# Designing a minibinder for a bacterial HU family DNA-binding protein

Target: MTKSDLVAAVAAKMGCSRVVVENVLYQALSTSSKELRAGRKVTLTGFGAFCVSMRKARSGVNPKTREAVNVPEKRVVTFRASGKLKKLVENK

Starting binder: SDSEETAKKVLETTKEVLAEDFREKLKESGFENEEEIEEIVEAFKEAFDFNADVASSVGGEKGFDKLFEMMQATAEAILTGGSFEYEFPFNH

Predicted structure:
Amino acid sequence: MTKSDLVAAVAAKMGCSRVVVENVLYQALSTSSKELRAGRKVTLTGFGAFCVSMRKARSGVNPKTREAVNVPEKRVVTFRASGKLKKLVENK
Amino acid sequence: SDSEETAKKVLETTKEVLAEDFREKLKESGFENEEEIEEIVEAFKEAFDFNADVASSVGGEKGFDKLFEMMQATAEAILTGGSFEYEFPFNH
Repeated sequence: MTKSDLVAAVAAKMGCSRVVVENVLYQALSTSSKELRAGRKVTLTGFGAFCVSMRKARSGVNPKTREAVNVPEKRVVTFRASGKLKKLVENK
Repeated sequence: SDSEETAKKVLETTKEVLAEDFREKLKESGFENEEEIEEIVEAFKEAFDFNADVASSVGGEKGFDKLFEMMQATAEAILTGGSFEYEFPFNH
């Protein structure tokens, strides 16, 4: 399924235009009240977990130009499948 | 407010469309146990809720692009028993 196919399917289910769906999605994601905190973890019971961590800002070198650059602070989201899920995939 | 209800409805409809597509992919990959399929699909829906929160830290069209990318990566990780990570710049 492409992103375009997804928008079209949502529009069909809601009985509205694709432009309306896109605008509402963009706005819904722009009005966040939630902070993506380092240390946040979401467990999908039996299947895996998401974890939020922080990669600190640092200095680096652009490998193409060899110029010094500042690498800004980033949040990292990691997903790891559980051992149970790995076994289900192997034994399906 | 009406706008908050519409945003919630569009997000829920988006989650349901993605979940249905994922259910079909599970069946195509050889999962046969209907209870296992539904448990995995429910985990996928929980992943959508989390990934929507993450995408809202980006917001707008780019936020939706990121949400779609993360859900595709989540689906692949579940189907293969794998893992992934995403980096997000800290813009506040």

The site spans the target's helices, including Leu6, Val10 and Leu25, and its strands, around Phe50, Val77 and Phe79. The 92-residue binder meets it with three helices and a strand. All structures and outcomes here are computed predictions, unverified by experiment.

Each trial mutates the incumbent, the best design so far. Mutated positions are the binder's, and the residues they contact are the target's.

## The helices and the strand edge

Problem: Helix 1's Thr13 touches Val10, Lys13 and Met14, and Thr14 touches Leu6. In the tail, Pro89 grazes Lys74 and Phe90 hydrogen-bonds to Glu73. What do p.Thr13Val, p.Thr14Val, p.Pro89Ile and p.Phe90Pro do?

Solution: The prediction is essentially unchanged. Val14 adds Val10 and Leu25, but proline loses the backbone bond, so the effects may cancel.

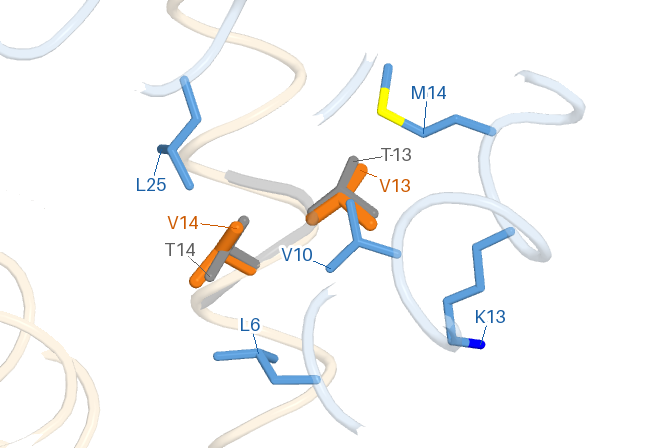
The p.Thr13Val and p.Thr14Val mutations (old side chains gray, new orange) beside target Leu6, Val10 and Met14 (blue). In every panel, a dashed line is a polar contact in that particular model; the text counts only contacts that most of the models share.

Problem: Helix 2's Glu36 grazes Leu88 and Ala47 touches Phe50; helix 3's Phe68 covers Thr2, Lys3 and Leu6. How do p.Glu36Ile, p.Ala47Val, p.Phe68Asp and p.Pro89Glu fare?

Solution: They bring a predicted loss. Ile36, Val47 and Glu89 add packing, but Asp68 retains only Lys3, perhaps because carboxylate covers leucine poorly.

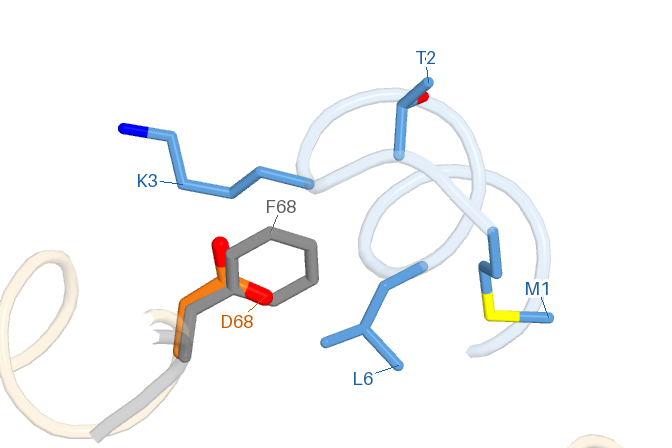
The p.Phe68Asp mutation near target Thr2, Lys3 and Leu6.

Problem: Binder Phe50, in helix 2, lies against target Val42, Phe50 and Val77; loop residue Gly81 skims Ala81. What follows p.Phe50Tyr and p.Gly81Phe, with p.Thr13Phe and p.Thr14Phe in helix 1?

Solution: The predicted loss is large, and the model cannot place the binder reliably. Crowding is a plausible cause.

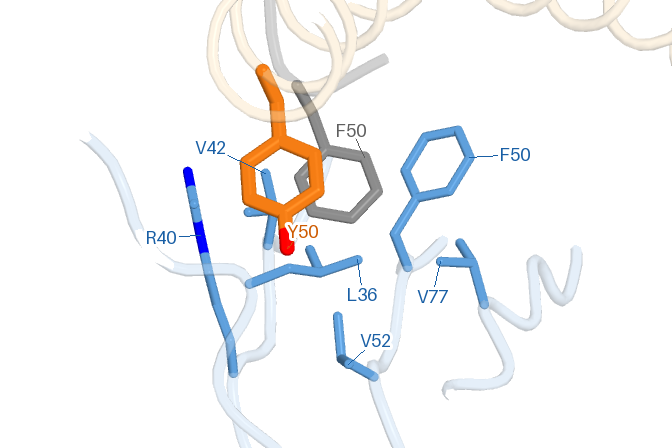
The p.Phe50Tyr variant laid onto the incumbent's pose, near target Val42, Phe50 and Val77.

Problem: Helix 2's Ile40 touches Phe47, and the strand's Phe84 touches Phe50 and Phe79. What about p.Ile40Met and p.Phe84Met?

Solution: The pair outperforms in silico and becomes the incumbent. Met40 keeps Phe47, and Met84 keeps its packing and backbone bond with Phe79. Flexible side chains may fit better, though the contacts explain little.

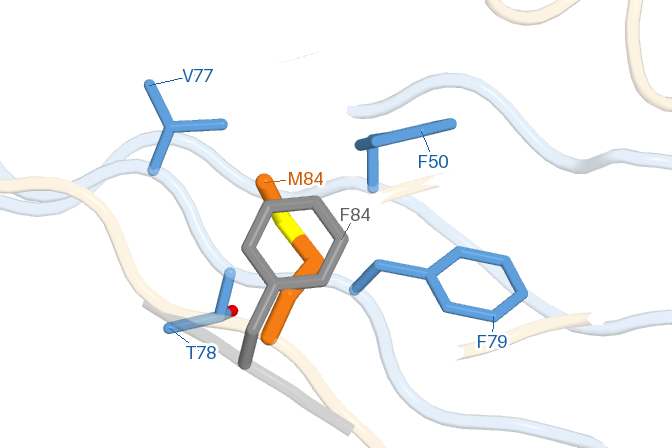
The p.Phe84Met mutation beside target Phe50 and Phe79.

Problem: Helix 2's Asp53 pairs with Arg40, loop residue Gly59 skims Leu29 and Ser30, and the strand's Ser83 touches Arg80. What comes of p.Asp53Thr, p.Gly59Arg, p.Gly81Glu and p.Ser83Leu?

Solution: This variant underperforms badly in silico, with no dependable placement. Removing a salt bridge and flexible glycines could both contribute.

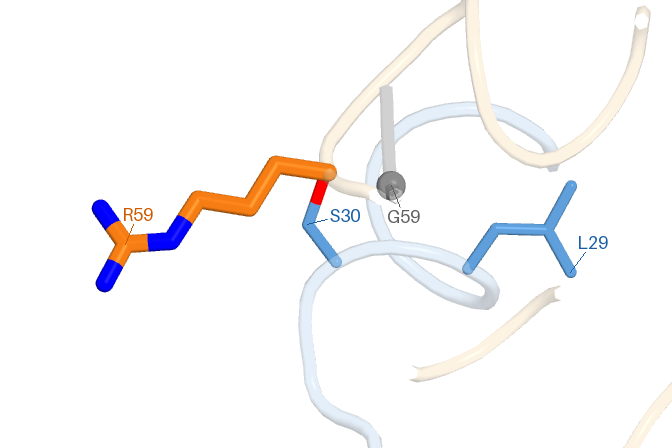
The p.Gly59Arg variant laid onto the incumbent's pose, near target Leu29 and Ser30.

Problem: N-terminal Asp2 has no lasting contact, and the strand's Tyr86 bonds to Val77 through its backbone. How do p.Asp2Val and p.Tyr86Val fare alongside p.Thr14Val and p.Phe90Pro?

Solution: A predicted gain makes this the incumbent. Val2 reaches Val24 and Gln27, Val14 adds Val10 and Leu25, and Val86 keeps the bond, while Pro90 loses its own. Broader nonpolar packing probably helps, but no mutation is isolated, and the last two also appear in the neutral first trial.

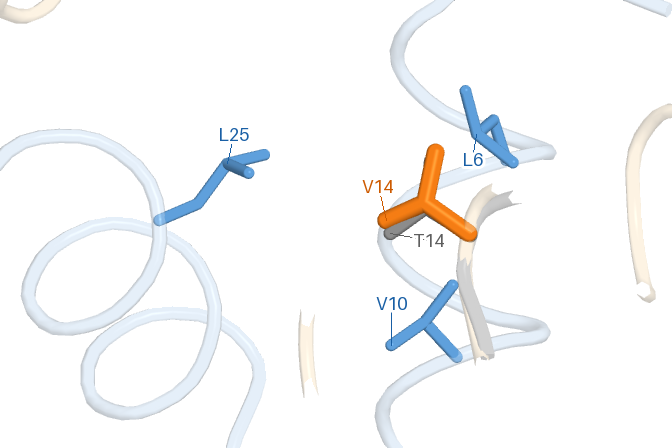
The p.Thr14Val mutation among target Leu6, Val10 and Leu25.

## The aromatic and charged contacts

Problem: Helix 1's Lys25 grazes Met1, Asp53 pairs with Lys34 and Arg40, Phe68 covers Leu6, and Met84 spans Phe50, Val77, Thr78 and Phe79. What do p.Lys25Arg, p.Asp53Glu, p.Phe68Tyr and p.Met84Phe change?

Solution: The design holds level in silico. Glu53 preserves the salt bridges, and Tyr68's backbone-directed hydrogen bonds to Met1 and Lys3 may offset lost packing.

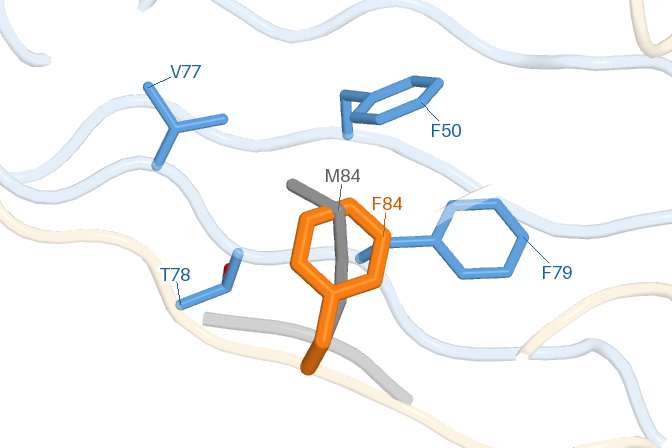
The p.Met84Phe mutation near target Phe50, Val77 and Phe79.

Problem: Ala47 touches Phe50, and helix 3's Gln72 grazes Met1. What happens with p.Ala47Phe and p.Gln72Thr?

Solution: A predicted loss follows. Thr72 drifts out of contact, while Phe47 adds Val42, Leu44 and Phe79. As with valine here, extra bulk may strain the fit.

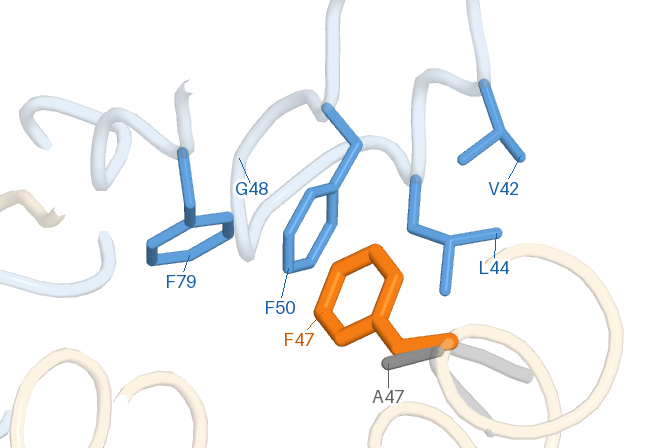
The p.Ala47Phe mutation among target Val42, Leu44, Phe50 and Phe79.

Problem: Met40 touches Phe47 and Leu88, Asp53 and the strand's Glu85 form salt bridges, and Phe88 covers Leu36, Arg75 and Val77. How do p.Met40Leu, p.Asp53Trp, p.Glu85Arg and p.Phe88His perform?

Solution: They underperform in silico. Leu40 keeps its contacts, but the bridges vanish, His88 loses Leu36, and Arg85 faces Arg55, probably repelling it.

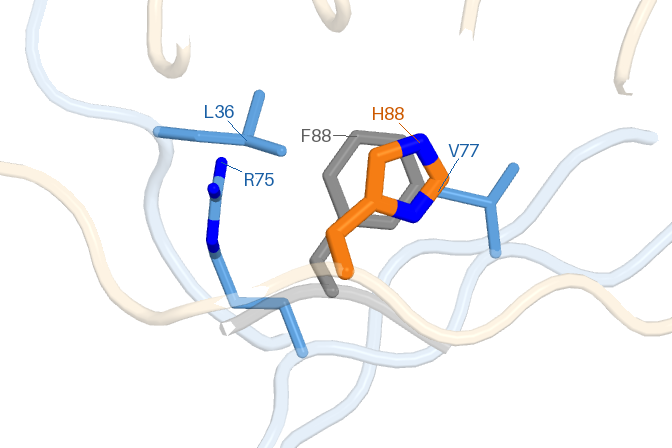
The p.Phe88His mutation near target Leu36, Arg75 and Val77.

Problem: Binder Val10, in helix 1, touches Met14, Val24 and Leu25; helix 2's Ala43 touches Phe47. What about p.Val10Ile and p.Ala43Lys?

Solution: The prediction barely moves. Ile10 adds Val21 and Lys43 adds Leu44, suggesting that both positions have spare room.

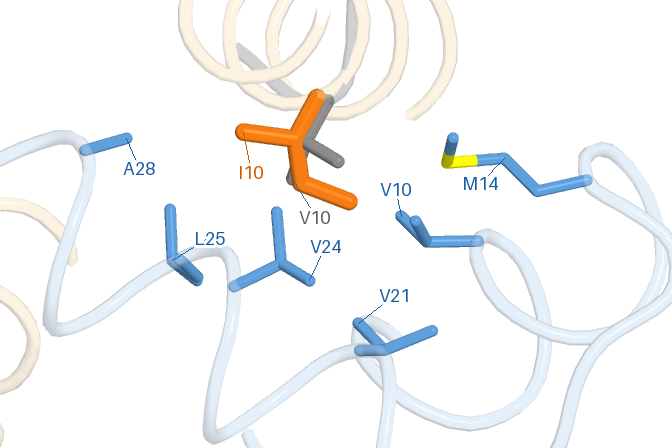
The p.Val10Ile mutation beside target Met14, Val21, Val24 and Leu25.

Problem: Binder Phe50 rests on target Val42 and Phe50; helix 3's Phe68, Ala77 and Ile78 touch Leu6, Phe79 and Leu85 respectively. What follows p.Phe50Tyr, p.Phe68Leu, p.Ala77Arg and p.Ile78Gln?

Solution: The result is a large predicted loss. Tyr50 and Arg77 keep their partners, Leu68 drops Thr2, and Gln78 only brushes Leu85. Polar groups likely suit these greasy surfaces poorly.

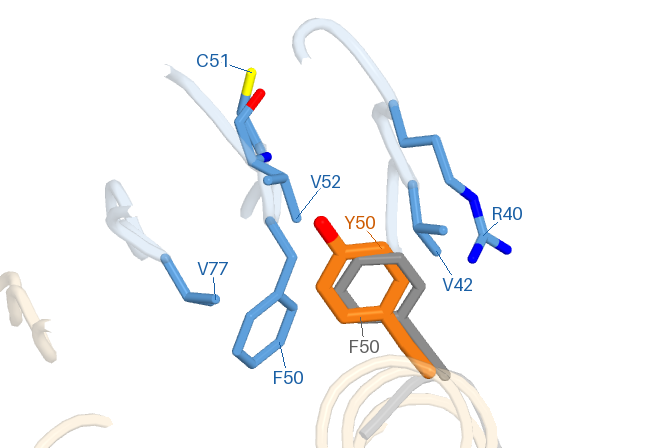
The p.Phe50Tyr mutation near target Val42 and Phe50.

Problem: Helix 3's Leu79 and Gly81 graze Val89, and Val86 bonds to Val77. How do p.Leu79Tyr, p.Gly81Trp and p.Val86Met fare with p.Phe50Trp, beside Val42?

Solution: The design underperforms heavily in silico. Both tryptophans add contacts, but binder Glu39 and Met40 leave target Phe47, suggesting that bulk displaces helix 2.

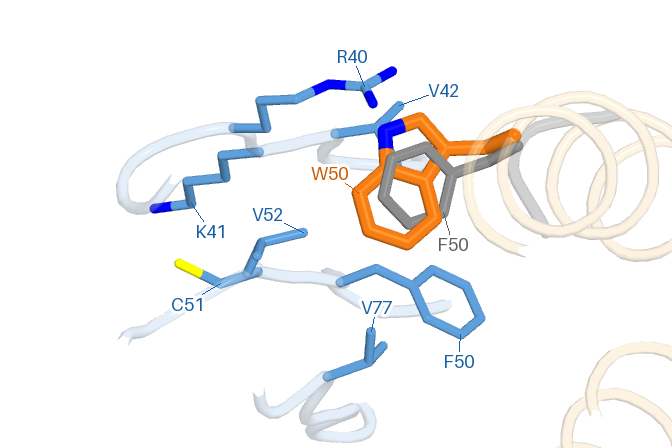
The p.Phe50Trp mutation among target Arg40, Val42, Phe50 and Val77.

Problem: Helix 2's Glu39 and Ala43 touch Phe47, Gly59 skims Ser30, and Met84 covers Phe79. What comes of p.Glu39Met, p.Ala43Glu, p.Gly59Met and p.Met84Phe?

Solution: The model predicts a loss. Glu43 adds Leu44, but Met39 loosens and Met59 makes no lasting contact. Binder Gly60 loses its bond to target Ser30, hinting at a disturbed loop.

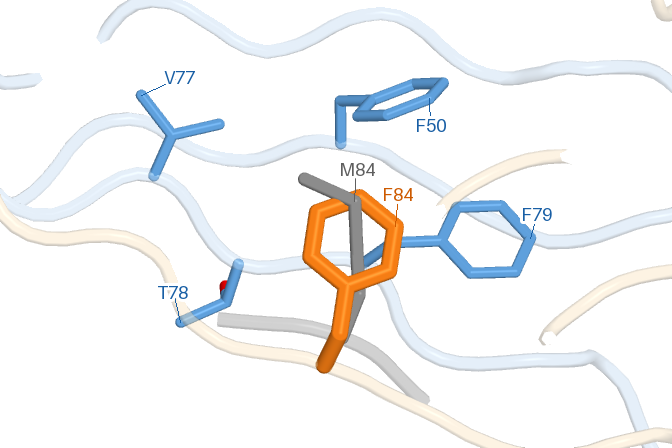
The p.Met84Phe mutation beside target Phe50, Val77 and Phe79.

## The rim and the strand's side chains

Problem: Helix 3's Asp65 pairs with Lys3, and the strand's Glu87 with Arg55 and Lys74. What do p.Asp65Pro and p.Glu87Phe do?

Solution: Neither gain nor loss is predicted. Pro65 meets Tyr26, and Phe87 lies on Arg55, Lys74 and Val76, so packing may substitute for these salt bridges.

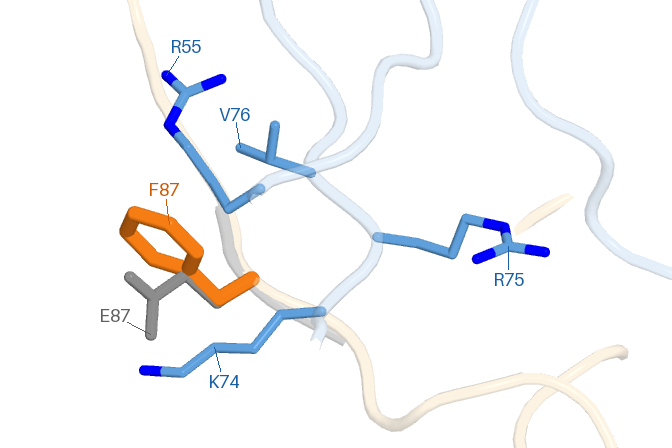
The p.Glu87Phe mutation near target Arg55, Lys74 and Val76.

Problem: Glu39 touches Phe47, and Glu87 bridges Arg55 and Lys74. What about the shorter side chains of p.Glu39Ser and p.Glu87Asp?

Solution: They roughly match the incumbent in silico. Ser39 keeps Phe47 and Asp87 keeps only Lys74, so this bridge to Arg55 seems dispensable.

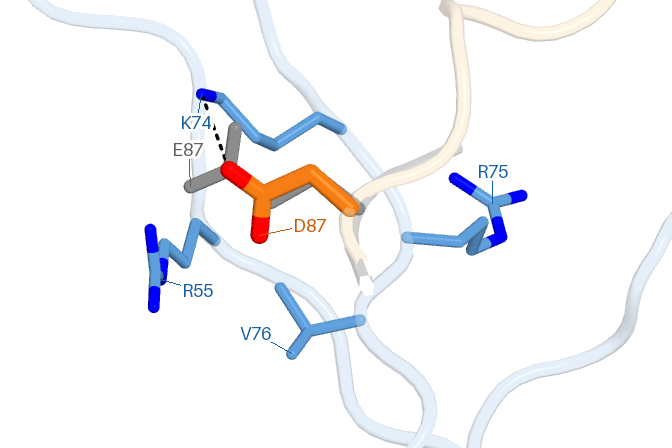
The p.Glu87Asp mutation near target Arg55 and Lys74.

Problem: Val2 touches Val24 and Gln27, and helix 2's Glu46 grazes Leu44. How do p.Val2Ile and p.Glu46Gln fare?

Solution: The prediction is about the same. Ile2 adds Ala28 and a backbone bond to Gln27, perhaps too peripheral to matter; Gln46 still only grazes.

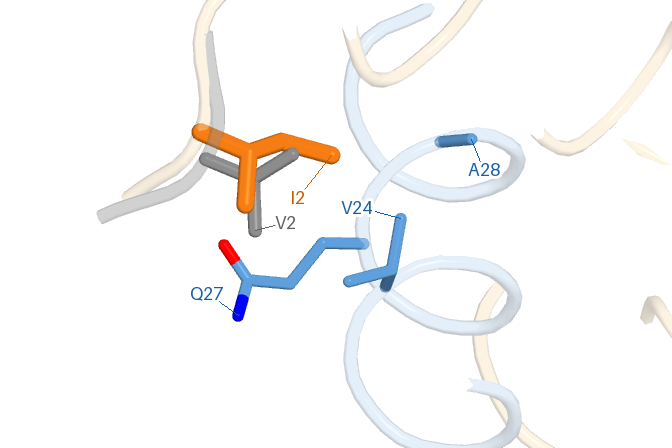
The p.Val2Ile mutation beside target Val24, Gln27 and Ala28.

Problem: Thr13 touches Val10, helix 3's Glu61 touches Tyr26, Phe68 covers Leu6, and Met84 covers Phe79. What follows p.Thr13Ala, p.Glu61Lys, p.Phe68Tyr and p.Met84Phe?

Solution: The two designs finish about level in silico. Ala13 loses Val10 and Lys61 nears the like-charged Lys3, but Tyr68's bonds to the target backbone may compensate.

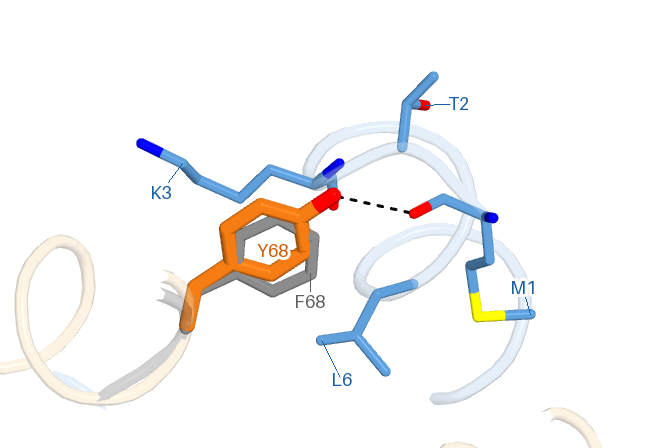
The p.Phe68Tyr mutation near target Met1, Lys3 and Leu6.

Problem: Glu61 rests on Tyr26, and Phe88 on Leu36, Arg75 and Val77. What do p.Glu61Tyr and p.Phe88Gly bring?

Solution: The pair underperforms in silico. Tyr61 keeps Tyr26, while Gly88 retains only the backbone bond to Arg75. The missing ring is the likelier cause.

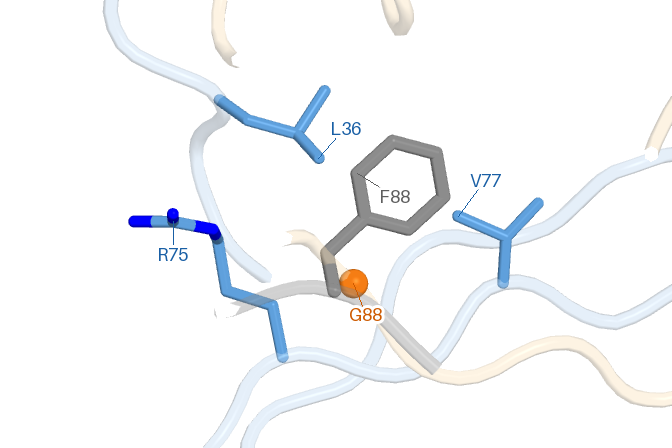
The p.Phe88Gly mutation beside target Leu36, Arg75 and Val77.

Problem: Helix 2's Asn51 touches Phe50, Asp53 pairs with Lys34 and Arg40, Gly59 skims Ser30, and Glu85 pairs with Arg55. What happens with p.Asn51Tyr, p.Asp53Ala, p.Gly59Lys and p.Glu85Arg?

Solution: A large loss is predicted. Tyr51 adds Val77, but the salt bridges disappear and Arg85 confronts Arg55. Added positive charge probably suits this basic surface poorly.

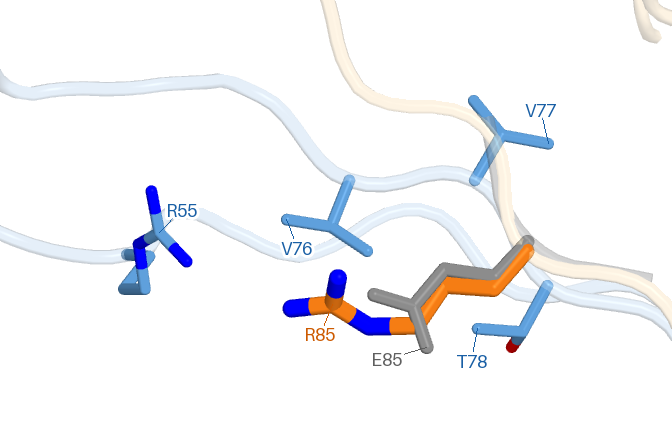
The p.Glu85Arg mutation near target Arg55, Val76 and Thr78.

## The whole interface

The best design comes from the sixth trial and outperforms the start in silico, with a confidently modelled interface. It carries p.Asp2Val, p.Thr14Val, p.Ile40Met, p.Phe84Met, p.Tyr86Val and p.Phe90Pro.

Final binder: SVSEETAKKVLETVKEVLAEDFREKLKESGFENEEEIEEMVEAFKEAFDFNADVASSVGGEKGFDKLFEMMQATAEAILTGGSMEVEFPPNH

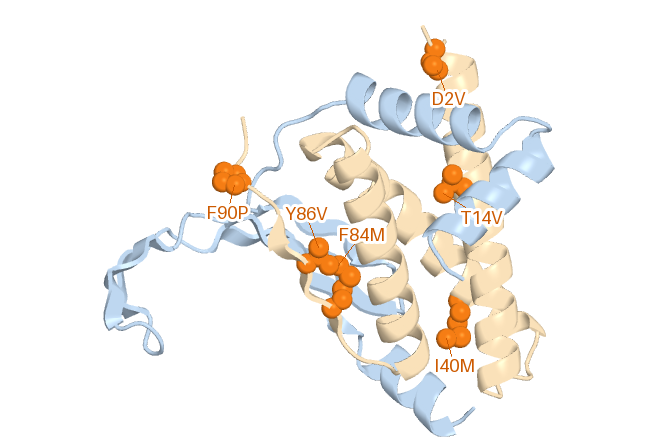
The final complex, with the target pale blue, the binder pale orange and mutated side chains as orange spheres.

Since mutations come in groups, advice on single positions is inferred. The predictions favor nonpolar side chains at binder positions 2, 10 and 14 against the target's helices, and methionine at 40 and 84, although phenylalanine at 84 can be tolerated. They favor phenylalanine at 50 and 88, phenylalanine or tyrosine at 68, and backbone pairing along binder residues 82–88. Acids at 53 and 85 complement target Lys34, Arg40 and Arg55, whereas position 87 is more permissive.

The predictions disfavor enlarging binder Ala47 or Phe50, replacing Gly59 or Gly81, and placing a positive charge opposite target Arg55.